The target is Prp, a ribosomal processing cysteine protease from Spirochaetota; the sequence used here may be just one domain of it. The site is mostly helical, with a mix of nonpolar and polar side chains and a rim of strands and loops.

Target sequence: MIKVIFIKKEKCNSTYAYNFIEISGHASYNSNISLPCAAISFLIQSVSGFLKLHNIEACQDDGDTCSFNLDKLKQFDPDLVDYFVFSLKLIARDFPDDINIIY

Starting design, a 90-residue minibinder: SKWILNDEEFEDAITVIVKILAESPKTGKKFIETAGKIIYLYFEGPINPSAKKAVEKLAKDENPKVKEAAKIILKVVEEVEKEQKEKEKN

Predicted structure:
Amino acid sequence: MIKVIFIKKEKCNSTYAYNFIEISGHASYNSNISLPCAAISFLIQSVSGFLKLHNIEACQDDGDTCSFNLDKLKQFDPDLVDYFVFSLKLIARDFPDDINIIY
Amino acid sequence: SKWILNDEEFEDAITVIVKILAESPKTGKKFIETAGKIIYLYFEGPINPSAKKAVEKLAKDENPKVKEAAKIILKVVEEVEKEQKEKEKN
């Protein structure tokens, strides 16, 4: 099961309910990952790669958890934030047994 | 990293994302264009040709919503590719 956790870590820009997203979970094997896990992994890798291409340090991956700083993403590209959040919620809605969103 | 995908997994992932974006009532052209920019990353870097192949296949899909979304994505990718090539000439 993949966990998507929406977190408020600081009071900066406190008009939002959260300012970080942490994504963690297990794919069984690279050759055996489920369709929703593949979609989430693509979303994470493509967004983090896009941030690296533009030298934006808004993503950290410690090997188990990938963390996104939404305040920094919003400063870079607010449409990317909306796309990322919308896509996570949409995939989780369609695959509720595989992805758990935590507010 | 447990987030690395092989070619088939990339095709499946792109297919799911494009179909969900095409069917979502909140998805506008702007979000589909943003997806196109993100997919371009896979074409330019250590490019996975399966990402482009998946979108090209979806641009021929019988579902008109999926077809249109995939065509928007391909157009954005091609525009970014052209801009990149023009920069490299100088």

All structures and outcomes here come from computation, with nothing measured in the lab. The starting design has no reliably predicted position on Prp, so it offers no contacts to reason from.

## I17K

What does lysine do in place of the binder's I17, in helix 1? I17K is predicted to be deleterious. The variant also lacks a dependable placement, so contacts cannot explain the result.

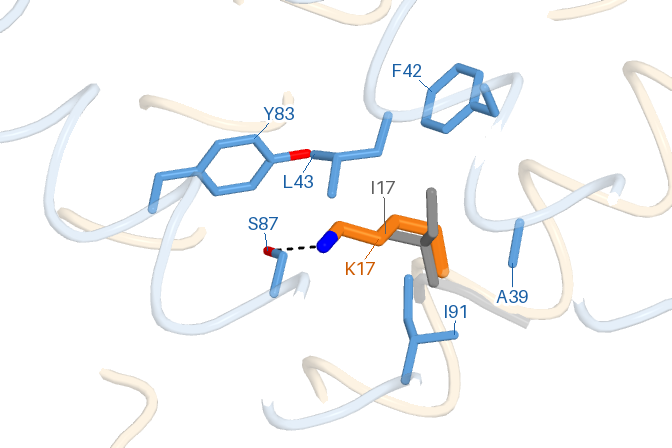
I17K near target F42, Y83 and I91, with the old side chain gray, the new one orange and target residues blue. Throughout, dashed lines are the polar contacts of just the one model drawn; the text counts only contacts that most of the models share.

## A13M

Is there room for methionine at the binder's A13, one turn earlier? The prediction for A13M is deleterious, and the binding mode remains unresolved.

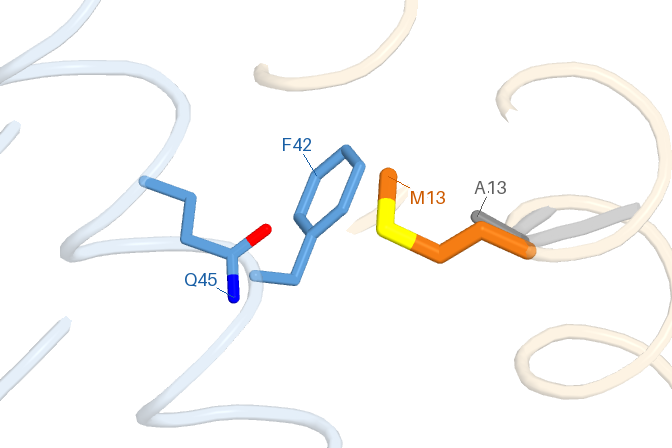
A13M near target F42 and Q45, with the old binder laid onto the new pose.

## I4A/A13V/I38E/L41I

What if the binder's opening loop (I4A), helix 1 (A13V) and helix 2 (I38E/L41I) change together? The combination is predicted to be deleterious. With no trustworthy interface, no single mutation can be blamed.

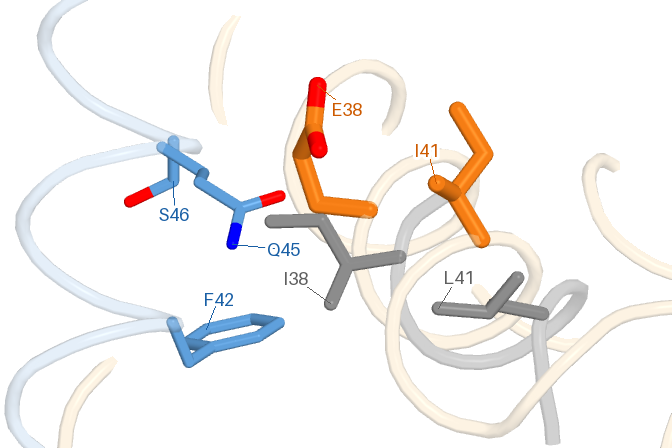
I38E/L41I near target F42, Q45 and S46, with the old binder laid onto the new pose.

## I17A

How about trimming the binder's I17 to alanine? I17A is predicted to be deleterious, with its placement still uncertain. Since alanine and lysine both lose, a sizeable nonpolar side chain may matter here.

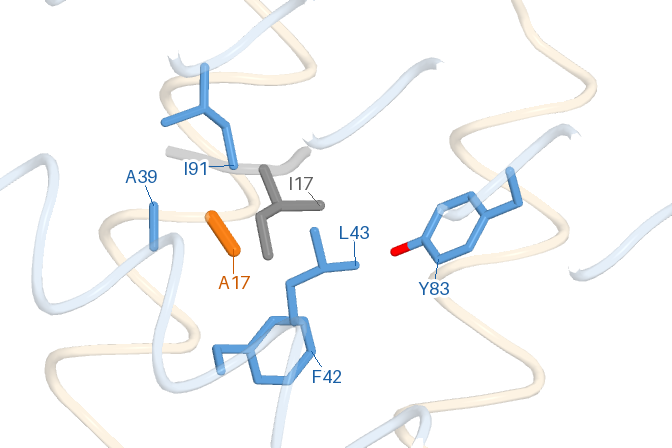
I17A near target A39, F42 and I91.

## I14T/Y42L

What comes of a more polar residue in helix 1 (I14T) and the loss of a ring in helix 2 (Y42L)? The pair is deleterious in the prediction. There are no reliable contacts to say why.

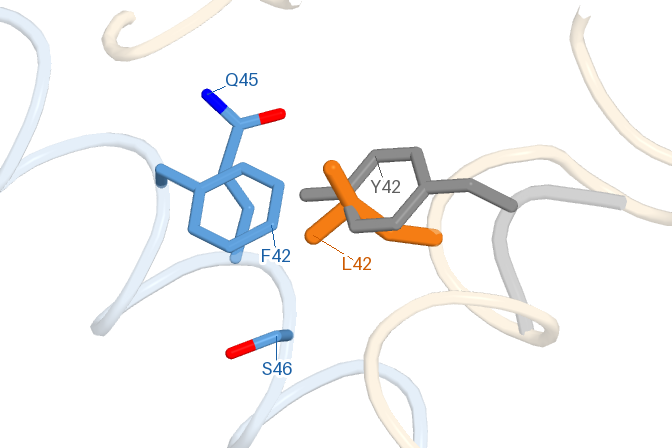
Y42L near target F42, Q45 and S46.

## I17K/I39N

How does I17K fare alongside I39N, which makes a helix 2 position polar? This variant is predicted to be deleterious and finds no settled position. Removing two isoleucines could cost packing within the binder or against Prp.

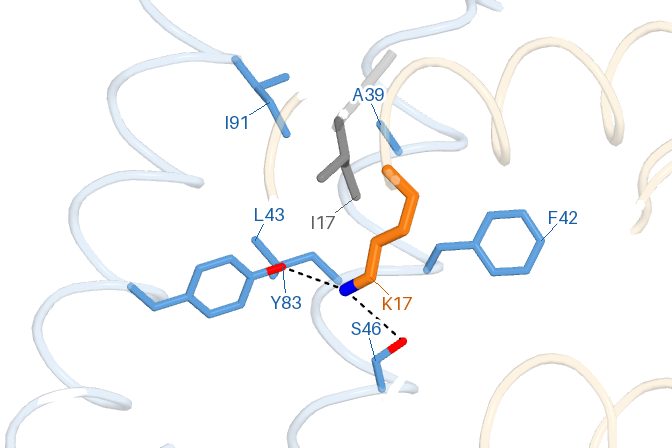
I17K near target A39, F42 and Y83.

## A35L

What happens when the binder's A35, in helix 2, grows into leucine? A35L is predicted to be beneficial, and it becomes the best design so far.

The binder now docks convincingly, with L35 against target F42 and Y83. Leucine probably reaches aromatic surfaces that alanine's methyl group cannot, helping to fix the helix in place.

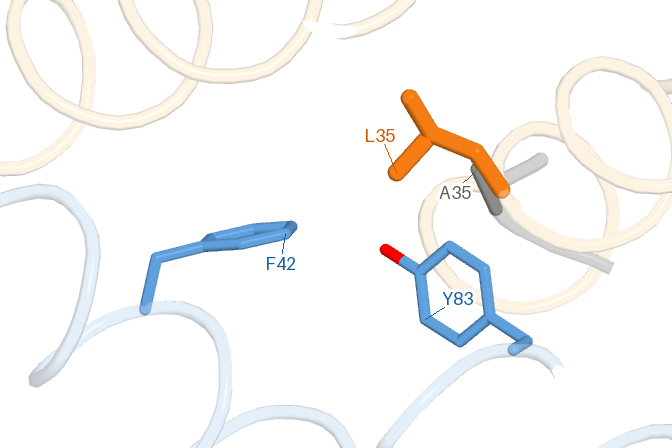
A35L with target F42 and Y83.

## L5Y/F31I/T34E/Y42R

Can the A35L design take L5Y/F31I/T34E/Y42R? The binder's L5, in the opening loop, touches target A38, S41 and F42. In helix 2, F31 meets target D82, Y83 and F86, T34 rests on Y83, and Y42 lies against S46 while hydrogen bonding to the backbone of Q45 and S46.

The predicted effect is strongly deleterious, and the defined binding mode disappears. New charges beside a largely nonpolar surface are a plausible cause, but the mutations cannot be separated.

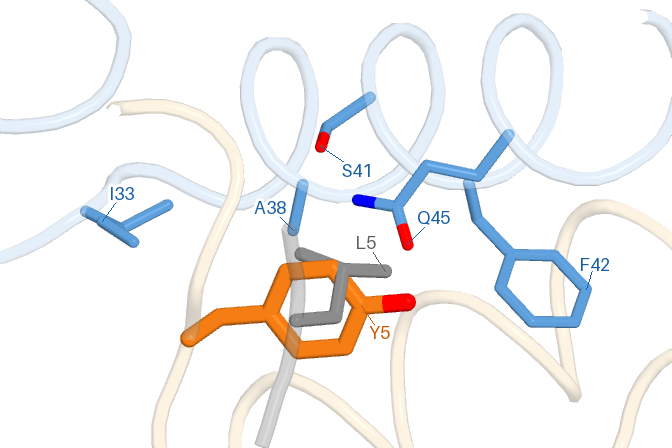
L5Y near target A38, S41 and F42.

## T27I

The binder's T27 sits in the loop before helix 2, touching target F86. What would isoleucine do there? T27I is predicted to be deleterious.

I27 still meets F86, but the binder's L21 loses that ring and its S24 loses target L90. The larger side chain may shift the loop at its neighbors' expense.

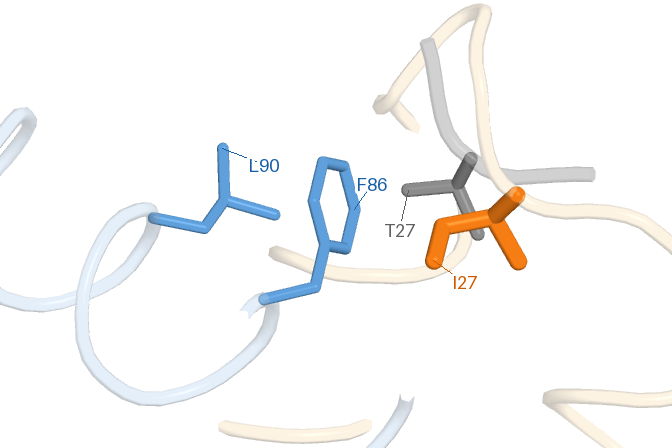
T27I with target F86 and L90.

## W3H/I17R

In the opening loop, the binder's W3 contacts target I23, S24, S41, I44 and Q45, and its backbone hydrogen bonds to Q45. Its I17 touches target A39 and F42. How does W3H/I17R affect things?

The pair is predicted to be strongly deleterious, leaving no credible docked position. Both mutations replace hydrophobic bulk with polar groups, and either could be responsible.

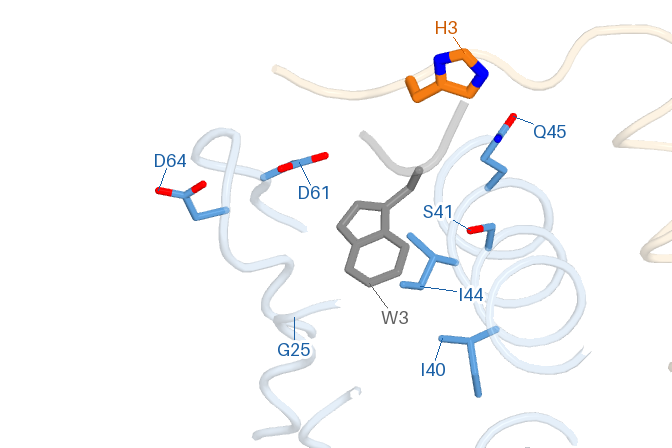
W3H near target S41, I44 and Q45, with the variant laid onto the earlier design's pose.

## I14N

Can asparagine stand in for the binder's I14, which leans on target F42 from helix 1? I14N comes out as deleterious in the prediction, and the placement becomes uncertain. Asparagine is likely a poor partner for the ring, and it also favors helices less than isoleucine does.

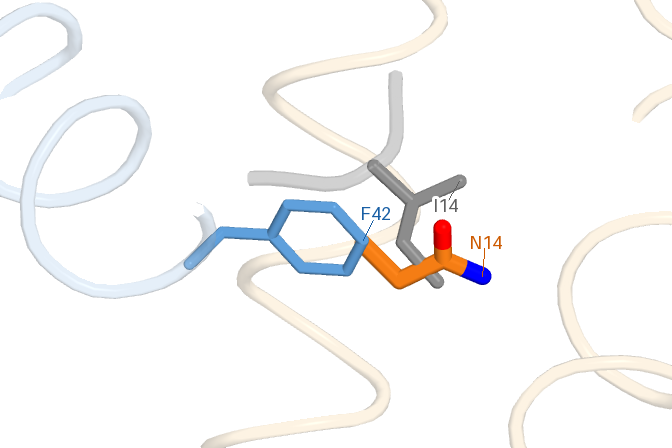
I14N near target F42.

## L5F

What does an aromatic ring do at the binder's L5, which lies against target A38, S41 and F42? L5F is predicted to be deleterious.

F5 keeps S41 and F42 but trades A38 for Q45, and the binder's I17 loses target A39. Leucine's size may suit this spot better, which also fits the earlier variant containing L5Y.

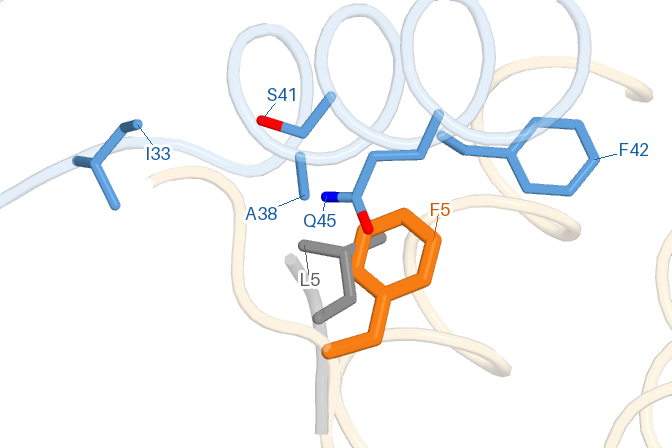
L5F with target A38, S41, F42 and Q45.

## I38M

The binder's I38, in helix 2, contacts target S46, L80 and Y83. What changes with methionine? I38M is predicted to be strongly beneficial and joins A35L in the best design so far.

M38 keeps those partners and adds target V47 and F50. Its long, unbranched chain probably reaches farther into this hydrophobic pocket. Elsewhere, the binder's I17 swaps target A39 for I91 and its S1 gains a hydrogen bond to Q45, while K2 and W3 lose hydrogen bonds to target D64 and Q45, respectively.

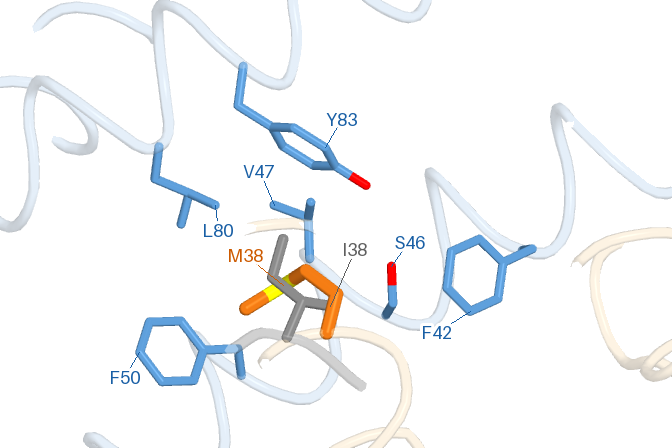
I38M with target S46, V47, F50, L80 and Y83.

## I17M/I20V/F31D/V55L

What does I17M/I20V/F31D/V55L do to the A35L/I38M design? The binder's I17 touches target F42 and I91, its I20 meets L90, I91 and D94, and its F31 meets D82, Y83 and F86. Its V55, in helix 3, has no consistent contact with Prp.

Together they are predicted to be beneficial, and all are carried forward. M17 adds target A39, V20 keeps only L90, D31 keeps only F86, and L55 stays off the interface. The binder's D12 picks up target L35, while S1 loses its bond to Q45.

Methionine preserves the nonpolar bulk that position 17 seems to prefer. No mutation is isolated, though, and the contacts do not explain why shrinking positions 20 and 31 is tolerated.

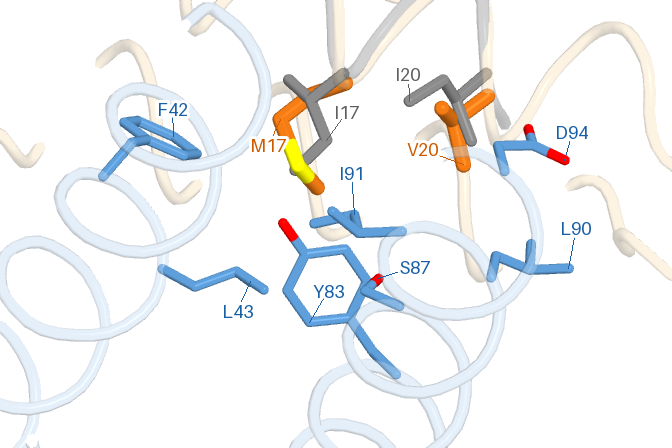
I17M/I20V with target F42, L90, I91 and D94.

## T34I/L41Y

In helix 2, the binder's T34 touches target Y83 and its L41 touches target F50. What does T34I/L41Y make of these spots? The prediction is beneficial, making this the best design so far.

I34 contacts target D79 and L80 as well as Y83, and Y41 spans F50 and L53, although the binder's W3 loses target A27. Both larger side chains probably extend the hydrophobic patch around M38, but their shares of the gain are unknown.

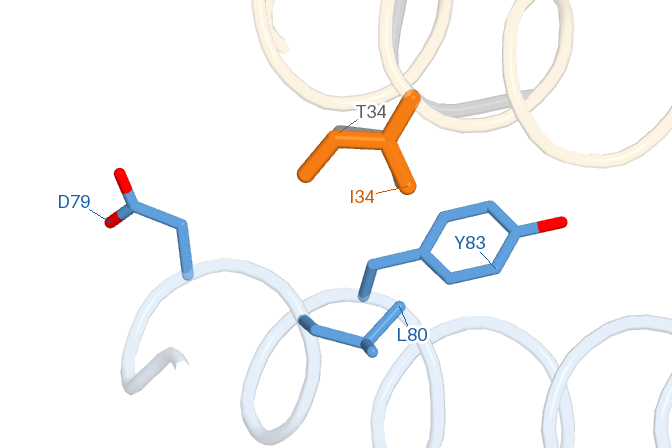
T34I with target D79, L80 and Y83.

## W3F

The binder's W3 now lies against target I23, S24, H26, S41, I44 and Q45. How does phenylalanine compare? W3F is predicted to be neutral, and tryptophan stays.

F3 exchanges target H26 for C66 and keeps the rest. The binder's K2 loses its hydrogen bond to the target D64 backbone, present in the preceding design, and D31 loses F86. Either hydrophobic ring seems able to fill the spot.

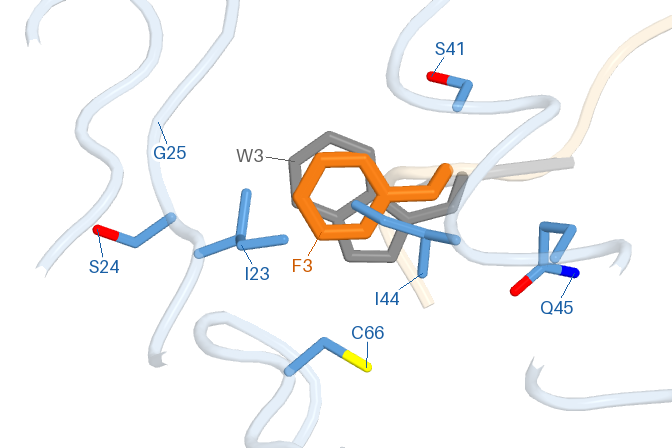
W3F with target I23, S24, I44, Q45 and C66.

## What Prp wants from a binder

The best design overall carries I17M/I20V/F31D/T34I/A35L/I38M/L41Y/V55L. It is predicted to be far better than the start, with a confidently modelled interface.

Final sequence: SKWILNDEEFEDAITVMVKVLAESPKTGKKDIEILGKMIYYYFEGPINPSAKKALEKLAKDENPKVKEAAKIILKVVEEVEKEQKEKEKN

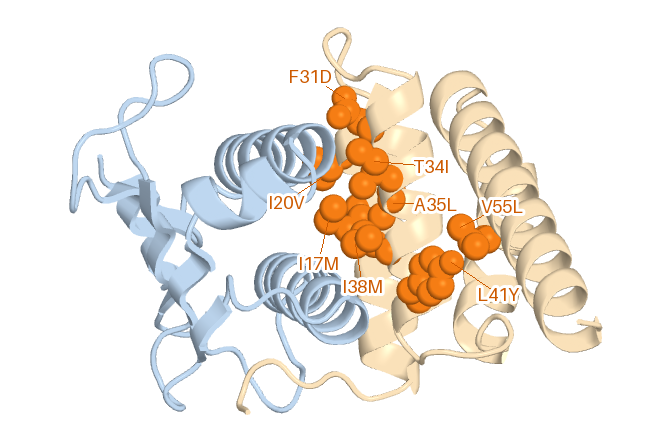
The final complex, with the target pale blue, the binder pale orange and side chains that differ from the start as orange spheres.

The predictions favor a continuous nonpolar face on the binder's helix 2. The clearest evidence is for leucine at 35, against target F42 and Y83, and methionine at 38, reaching V47, F50 and L80. Isoleucine at 34 and tyrosine at 41 are supported as a pair.

Target F42 is the hub, met also by the binder's L5, F10, A13, M17, I39 and Y42. Around it, the predictions favor leucine at binder position 5, a small residue at 13, and isoleucine or methionine at 17. Position 3 accepts tryptophan or phenylalanine near target I23 and I44. Charge fits at the rim, where the binder's K30 forms a salt bridge with target D79.

The predictions argue against charged residues or alanine at 17, polar residues at 14, and extra bulk at 5, 13 or 27. Larger hydrophobic side chains appear to help where they reach new surface without displacing their neighbors.